Mutating an antibody against a DM13 domain-containing protein

The antibody covers a surface of loops and neighbouring strands, where acidic side chains lie among threonines and hydrophobic residues. This surface belongs to a DM13 domain-containing protein from Candidatus Peregrinibacteria. All structures and binding effects described here are computed, and none has been measured.

Target sequence: MKKTLIASVALLTLTACQGKSGNEQELSYLLENPLFAERYSEAMVDTMVELEIYEDPITNDEAKMKIIDKTKEKWLEVAQKSRADQRNGSKGSFTAIKEFTTGEVLFSDGKIYISPDFVSAPGPSLHFFLSTVVDPRDAAFPDETAIDIGLMRSNLGTSRYDVTTDVEPIKYRTLVLFDTELERIYGFAQISPLYK

Starting antibody Fv: VH: QVQLQQPGAELVKPGASVKLSCKASGYTLNDHFIHWVKQRPGRGLEWIGRIYFSLGTTAYNEKFKSKATLTVDKPSSTAYMALSSLTSADSAVYYCARQAVPHGFGLGYWGQGTTLTVSS VL: QAVVTQESALTTSPGETVTLTCRSSTGAVTDDNLANWVQEKPDHLFTGLIGGTSNRVPGVPARFSGSLIGDKAALTITGGQTEDEAIYFCALLYSGVRVFGGGTKLTVL

Numbering runs sequentially along each chain. Antibody residues are labelled VH or VL, and unlabelled residues belong to the target. Each round mutates the best design so far and is compared with it.

Round 1 combines VH Y52F, L55H and F105W. VH Tyr52 and VH Leu55 flank Pro142, reaching Phe129 and Thr180 respectively, while VH Phe105 lies against Thr132, Thr145 and Tyr172. Predicted affinity decreases sharply. No reliable complex emerges, so the cause is unclear.

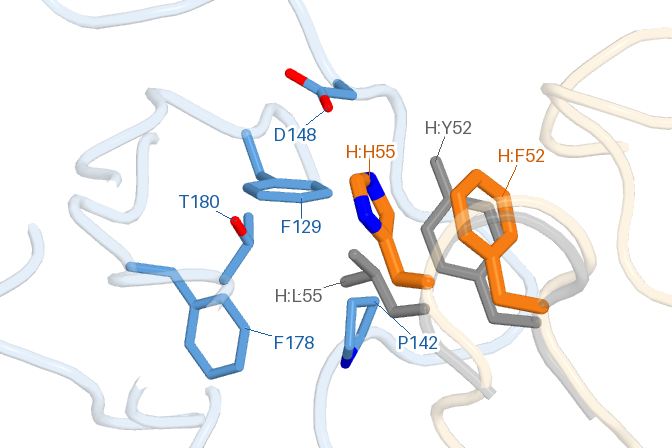
VH L55H and Y52F near Phe129, Pro142 and Thr180, with old side chains gray, new ones orange and target residues blue. Only one of the repeated predictions is pictured each time, with dashes for its possible hydrogen bonds; the text follows the consensus of the predictions, so the two can differ.

Round 2 pairs VH P102L, at a proline with no stable contact, with VL G96N, at a glycine grazing Ala139. The pair is expected to hurt badly. The binding mode is uncertain, though replacing proline and glycine could alter loop shape.

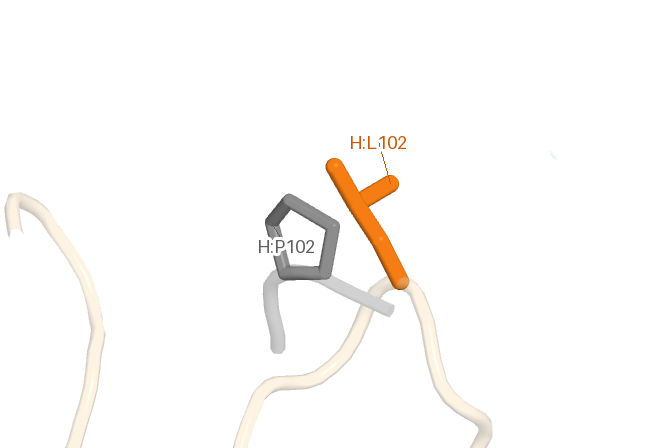
VH P102L, with no target residue near enough to draw.

In round 3, VH F33M, R50N and Y52R replace a ring lying along Pro142, Asp143 and Glu144, an arginine hydrogen-bonded to the Ala140 and Pro142 backbone, and the tyrosine beside Phe129. Predicted affinity decreases steeply, without a dependable structure. Disturbing several grips on one loop may be too much.

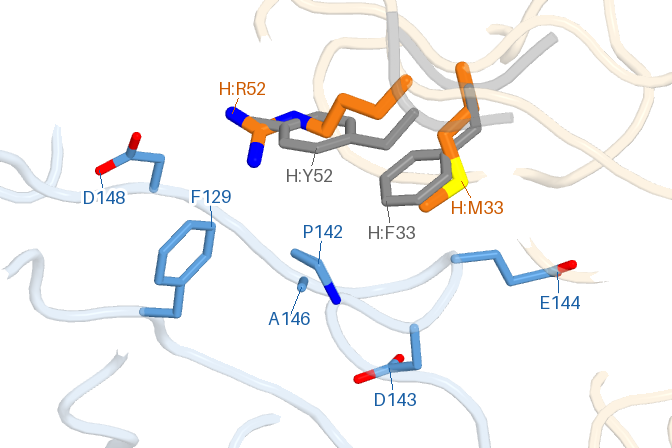
VH Y52R and F33M beside Phe129, Pro142, Asp143 and Glu144.

Round 4 tries VH V101T, at a valine with no lasting contact, and VH F105W, at the ring against Thr132, Thr145 and Tyr172. A large decrease in affinity is predicted. The antibody cannot be placed with confidence, leaving the loss unexplained.

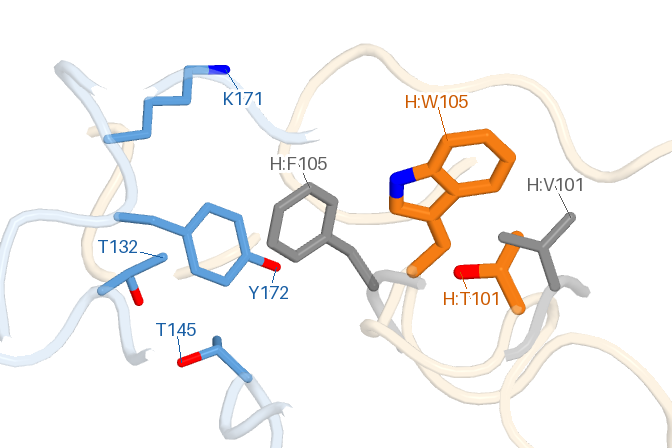
VH F105W and V101T near Thr132, Thr145 and Tyr172.

Round 5 makes VL L93F, S95I and R98K. VL Leu93 touches Glu144, VL Arg98 forms a salt bridge with it, and VL Ser95 brushes Asp138 and Ala139. These mutations are expected to hurt greatly, and yield no trustworthy complex. Added bulk may crowd Glu144, or lysine may hold it less well.

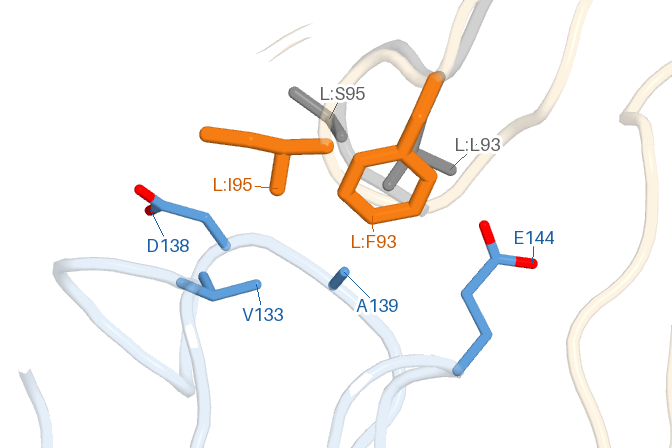
VL L93F and S95I near Asp138, Ala139 and Glu144.

Round 6 joins VH V101T and P102Y, both at positions without stable contacts, to VL D32G, at an aspartate salt-bridged to Arg173. Predicted affinity increases, and this variant becomes the best design so far. VH Thr101 rests on Ala146 and hydrogen-bonds to its backbone, while VH Tyr102 pairs backbone to backbone with Asp166. VH Gln99 gains a bond to the Glu144 backbone, and VL Leu34 reaches Thr145. These gains apparently outweigh losing the salt bridge and the contact of VH His103 with Ile147.

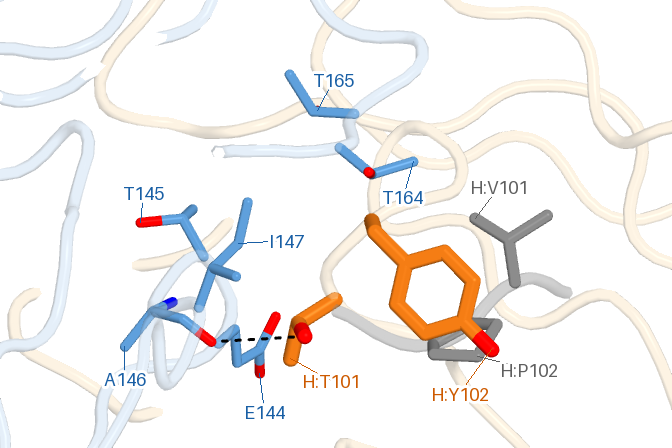
VH V101T and P102Y beside Thr145, Ala146, Ile147 and Thr165.

Round 7 introduces VH L55Q, VH F105T and VL L93H. The leucines touch Pro142 and Thr180, and Glu144, respectively; the phenylalanine now meets Thr132, Thr145 and Val167. Predicted affinity decreases heavily. No convincing structure results, but polar replacements plausibly weaken hydrophobic packing.

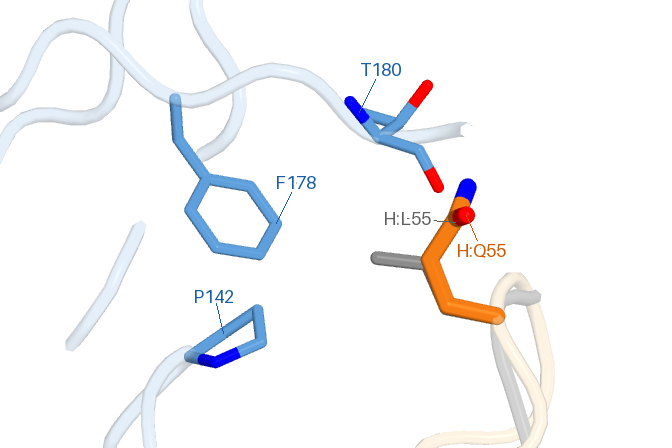
VH L55Q near Pro142, Phe178 and Thr180.

Round 8 tests VH D31Y, A59V and T101E. VH Asp31 sits near the like-charged Asp148, VH Ala59 skims Ala140, and VH Thr101 bonds to Ala146. The combination is expected to hurt severely. Its placement is unresolved, though glutamate may suit this acidic surface poorly.

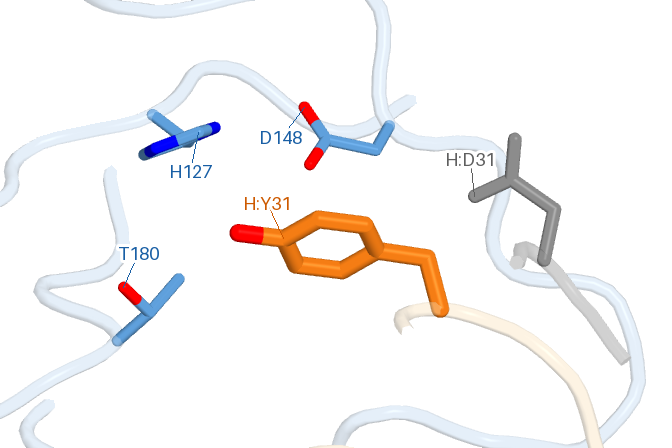
VH D31Y near His127, Asp148 and Thr180.

In round 9, VH D31T replaces the aspartate near Asp148, VH T101V the threonine bonded to Ala146, and VL L93N the leucine against Glu144. Predicted affinity again decreases sharply, with no reliable complex. Valine lacks threonine's hydroxyl, which may contribute.

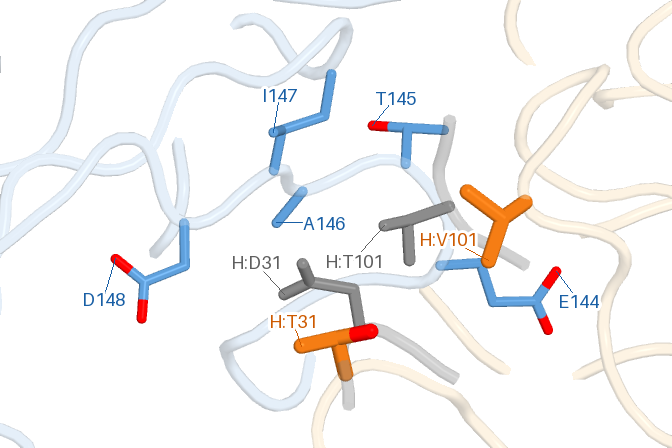
VH T101V and D31T near Ala146, Ile147 and Asp148.

Round 10 brings together VH T57L, H103P and F105W. VH Thr57 touches Glu183, VH His103 hydrogen-bonds to Asp166, and VH Phe105 contacts Thr132, Thr145 and Val167. The set is expected to help and is carried forward. VH Leu57 spreads across Pro142, Phe178, Thr180 and Glu183, and VH Trp105 lies against Thr132, Thr145 and Tyr172, hydrogen-bonding to the last. VH Arg50 gains a salt bridge to Glu144, although VH Pro103 makes no lasting contact and the backbone pairing with Asp166 disappears. Fuller packing probably contributes. Since VH F105W also appears in rounds 1 and 4, its value may depend on its neighbours.

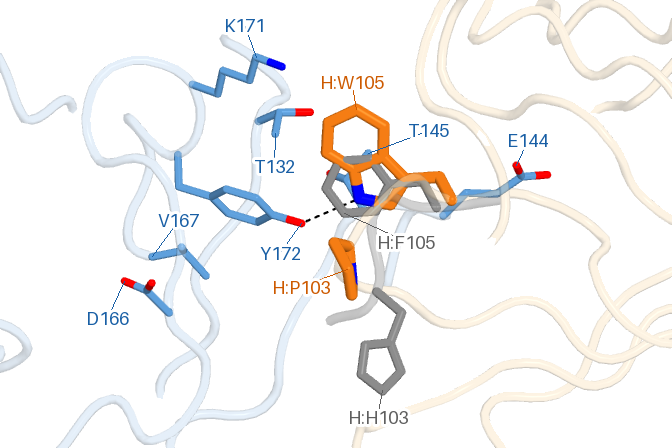
VH F105W and H103P near Thr132, Thr145, Asp166 and Tyr172.

Round 11 combines VH F33M, at the ring along Pro142, Asp143 and Glu144, with VH A59E and VL G96Y, at residues grazing Ala140 and Ala139 respectively. Predicted affinity decreases greatly. VH Glu59 and VL Tyr96 both reach Ala140, but VH Met33 keeps only Glu144, and VH Arg50 loses its Ala140 bond and salt bridge. A looser hold on this loop is the likely cause.

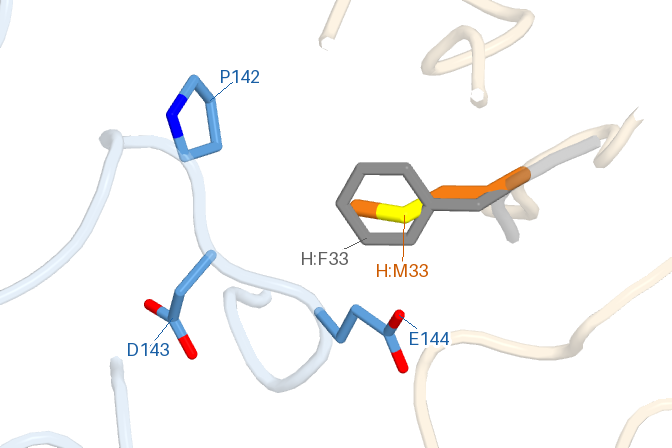
VH F33M beside Pro142, Asp143 and Glu144.

Round 12 makes VH L55F, VH Y102Q and VL L34F. VH Leu55 now touches Phe129 and Asp148, and VL Leu34 touches Thr145. VH Tyr102 spans Ile147, Thr165, Asp166, Val167 and Tyr172, with a bond to the Asp166 backbone. The changes are expected to hurt. VH Phe55 adds His127 and Thr180, and VL Phe34 keeps Thr145, but VH Gln102 retains only Ile147, suggesting that this site needs a broad ring.

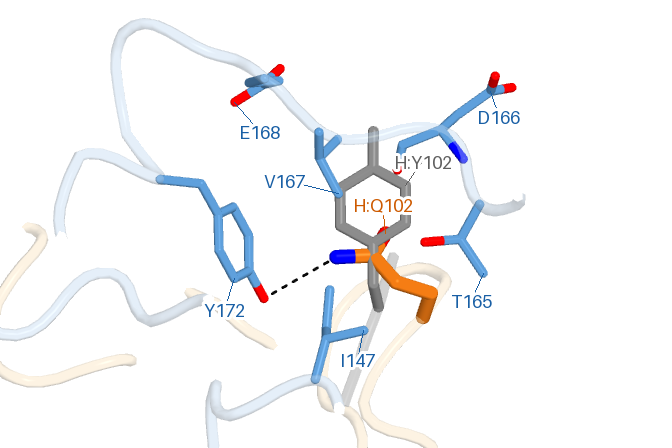
VH Y102Q near Ile147, Thr165, Asp166, Val167 and Tyr172.

Round 13 pairs VH R50Y and T101S. The arginine holds Glu144 and the Ala140 and Pro142 backbone; the threonine rests on Ala146 and bonds through its own backbone to Tyr172. A steep decrease in predicted affinity follows. VH Tyr50 keeps the Pro142 bond and touches Glu144 but cannot form a salt bridge, and VH Ser101 makes no stable contact. Both the charge and threonine's methyl group may matter.

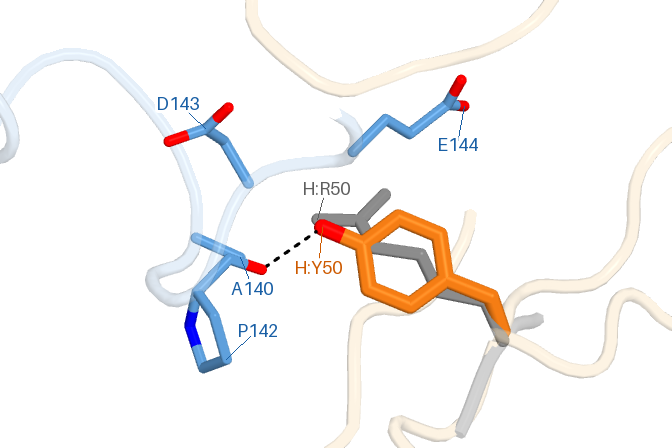
VH R50Y beside Ala140, Pro142 and Glu144.

Round 14 tries VH L57Y, at the leucine against Pro142 and Phe178, VH Y102T, at the ring between Ile147 and Tyr172, and VL Y94V, at a residue without lasting contacts. They are expected to hurt substantially. No credible complex forms, though shrinking VH Tyr102 is again a plausible cause.

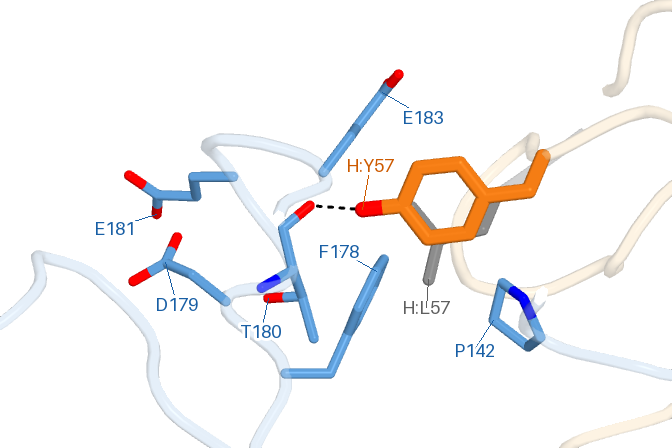
VH L57Y near Pro142, Phe178, Thr180 and Glu183.

Round 15 makes VH D31N and Y52F. Both old residues hydrogen-bond to the Asp148 backbone, and the tyrosine also bonds to the Ala146 backbone and touches Phe129 and Pro142. Predicted affinity increases, and both mutations are kept. VH Asn31 preserves its bond and adds Ile147, while VH Phe52 gives up its hydrogen bonds but packs against Phe129, Pro142 and Asp148. Removing a negative charge near Asp148 may help, although the two effects cannot be separated.

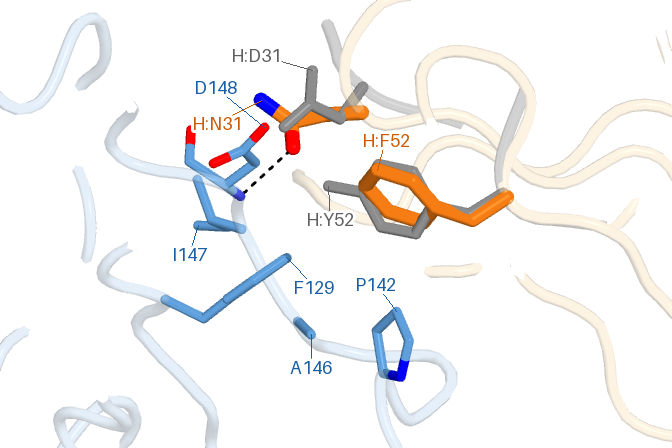
VH Y52F and D31N near Phe129, Pro142, Ile147 and Asp148.

Round 16 combines VH L55H, Q99S and G104P. The leucine touches Phe129 and Thr180, the glutamine bonds to the Glu144 backbone, and the glycine has no stable contact. Predicted affinity is essentially unchanged, and the mutations are not retained. VH His55 hydrogen-bonds to Asp148 and VH Pro104 brushes Tyr172, perhaps offsetting losses: VH Ser99 leaves Glu144, VH Arg50 loses its salt bridge, and VH Trp105 leaves Thr132 and Thr145.

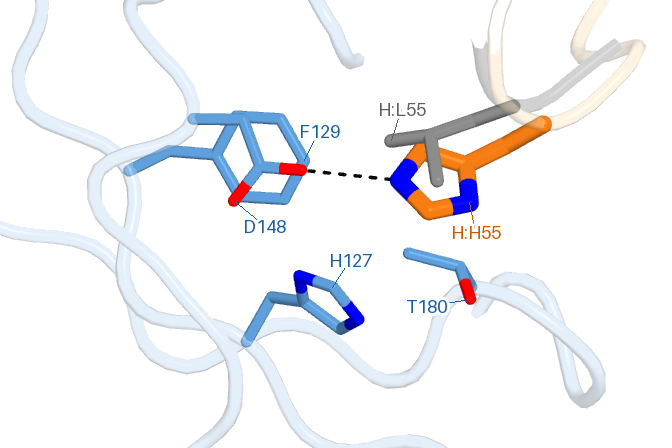
VH L55H near His127, Phe129, Asp148 and Thr180.

The best design overall comes from round 15 and carries VH D31N, Y52F, T57L, V101T, P102Y, H103P and F105W, with VL D32G. Its interface is modelled with confidence, and its predicted affinity is far higher than at the start.

Final antibody Fv: VH: QVQLQQPGAELVKPGASVKLSCKASGYTLNNHFIHWVKQRPGRGLEWIGRIFFSLGLTAYNEKFKSKATLTVDKPSSTAYMALSSLTSADSAVYYCARQATYPGWGLGYWGQGTTLTVSS VL: QAVVTQESALTTSPGETVTLTCRSSTGAVTDGNLANWVQEKPDHLFTGLIGGTSNRVPGVPARFSGSLIGDKAALTITGGQTEDEAIYFCALLYSGVRVFGGGTKLTVL

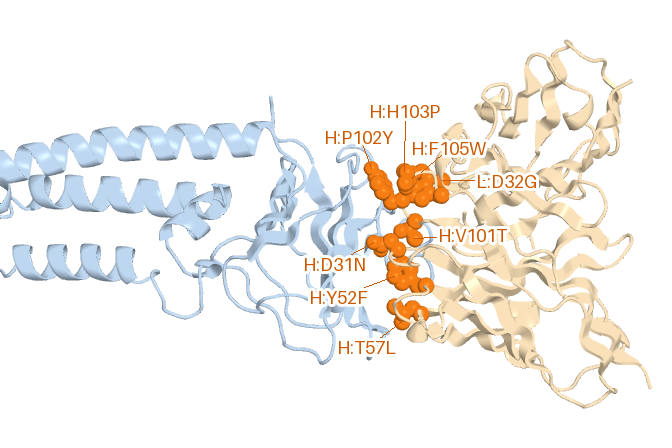
The whole final complex, with the target pale blue, the antibody pale orange and mutated side chains as orange spheres.

The predictions favor a binder that encloses the loop from Ala140 to Ala146. VH Phe33 supplies a flat ring, VH Arg50 and VL Arg98 supply positive charge for Glu144, and VL Leu93 packs alongside. Hydrophobic VH Phe52 and VH Leu57 cover the patch around Phe129, Pro142 and Phe178, while VH position 55 appears more tolerant. Large aromatics suit VH positions 102 and 105 on the Tyr172 side, and neutral VH Asn31 and VH Thr101 bond to exposed backbone. Because mutations always come in groups, these preferences remain inferences. On that evidence, it is best to avoid adding acidic residues, shrinking the contacting rings or replacing the arginines that hold Glu144.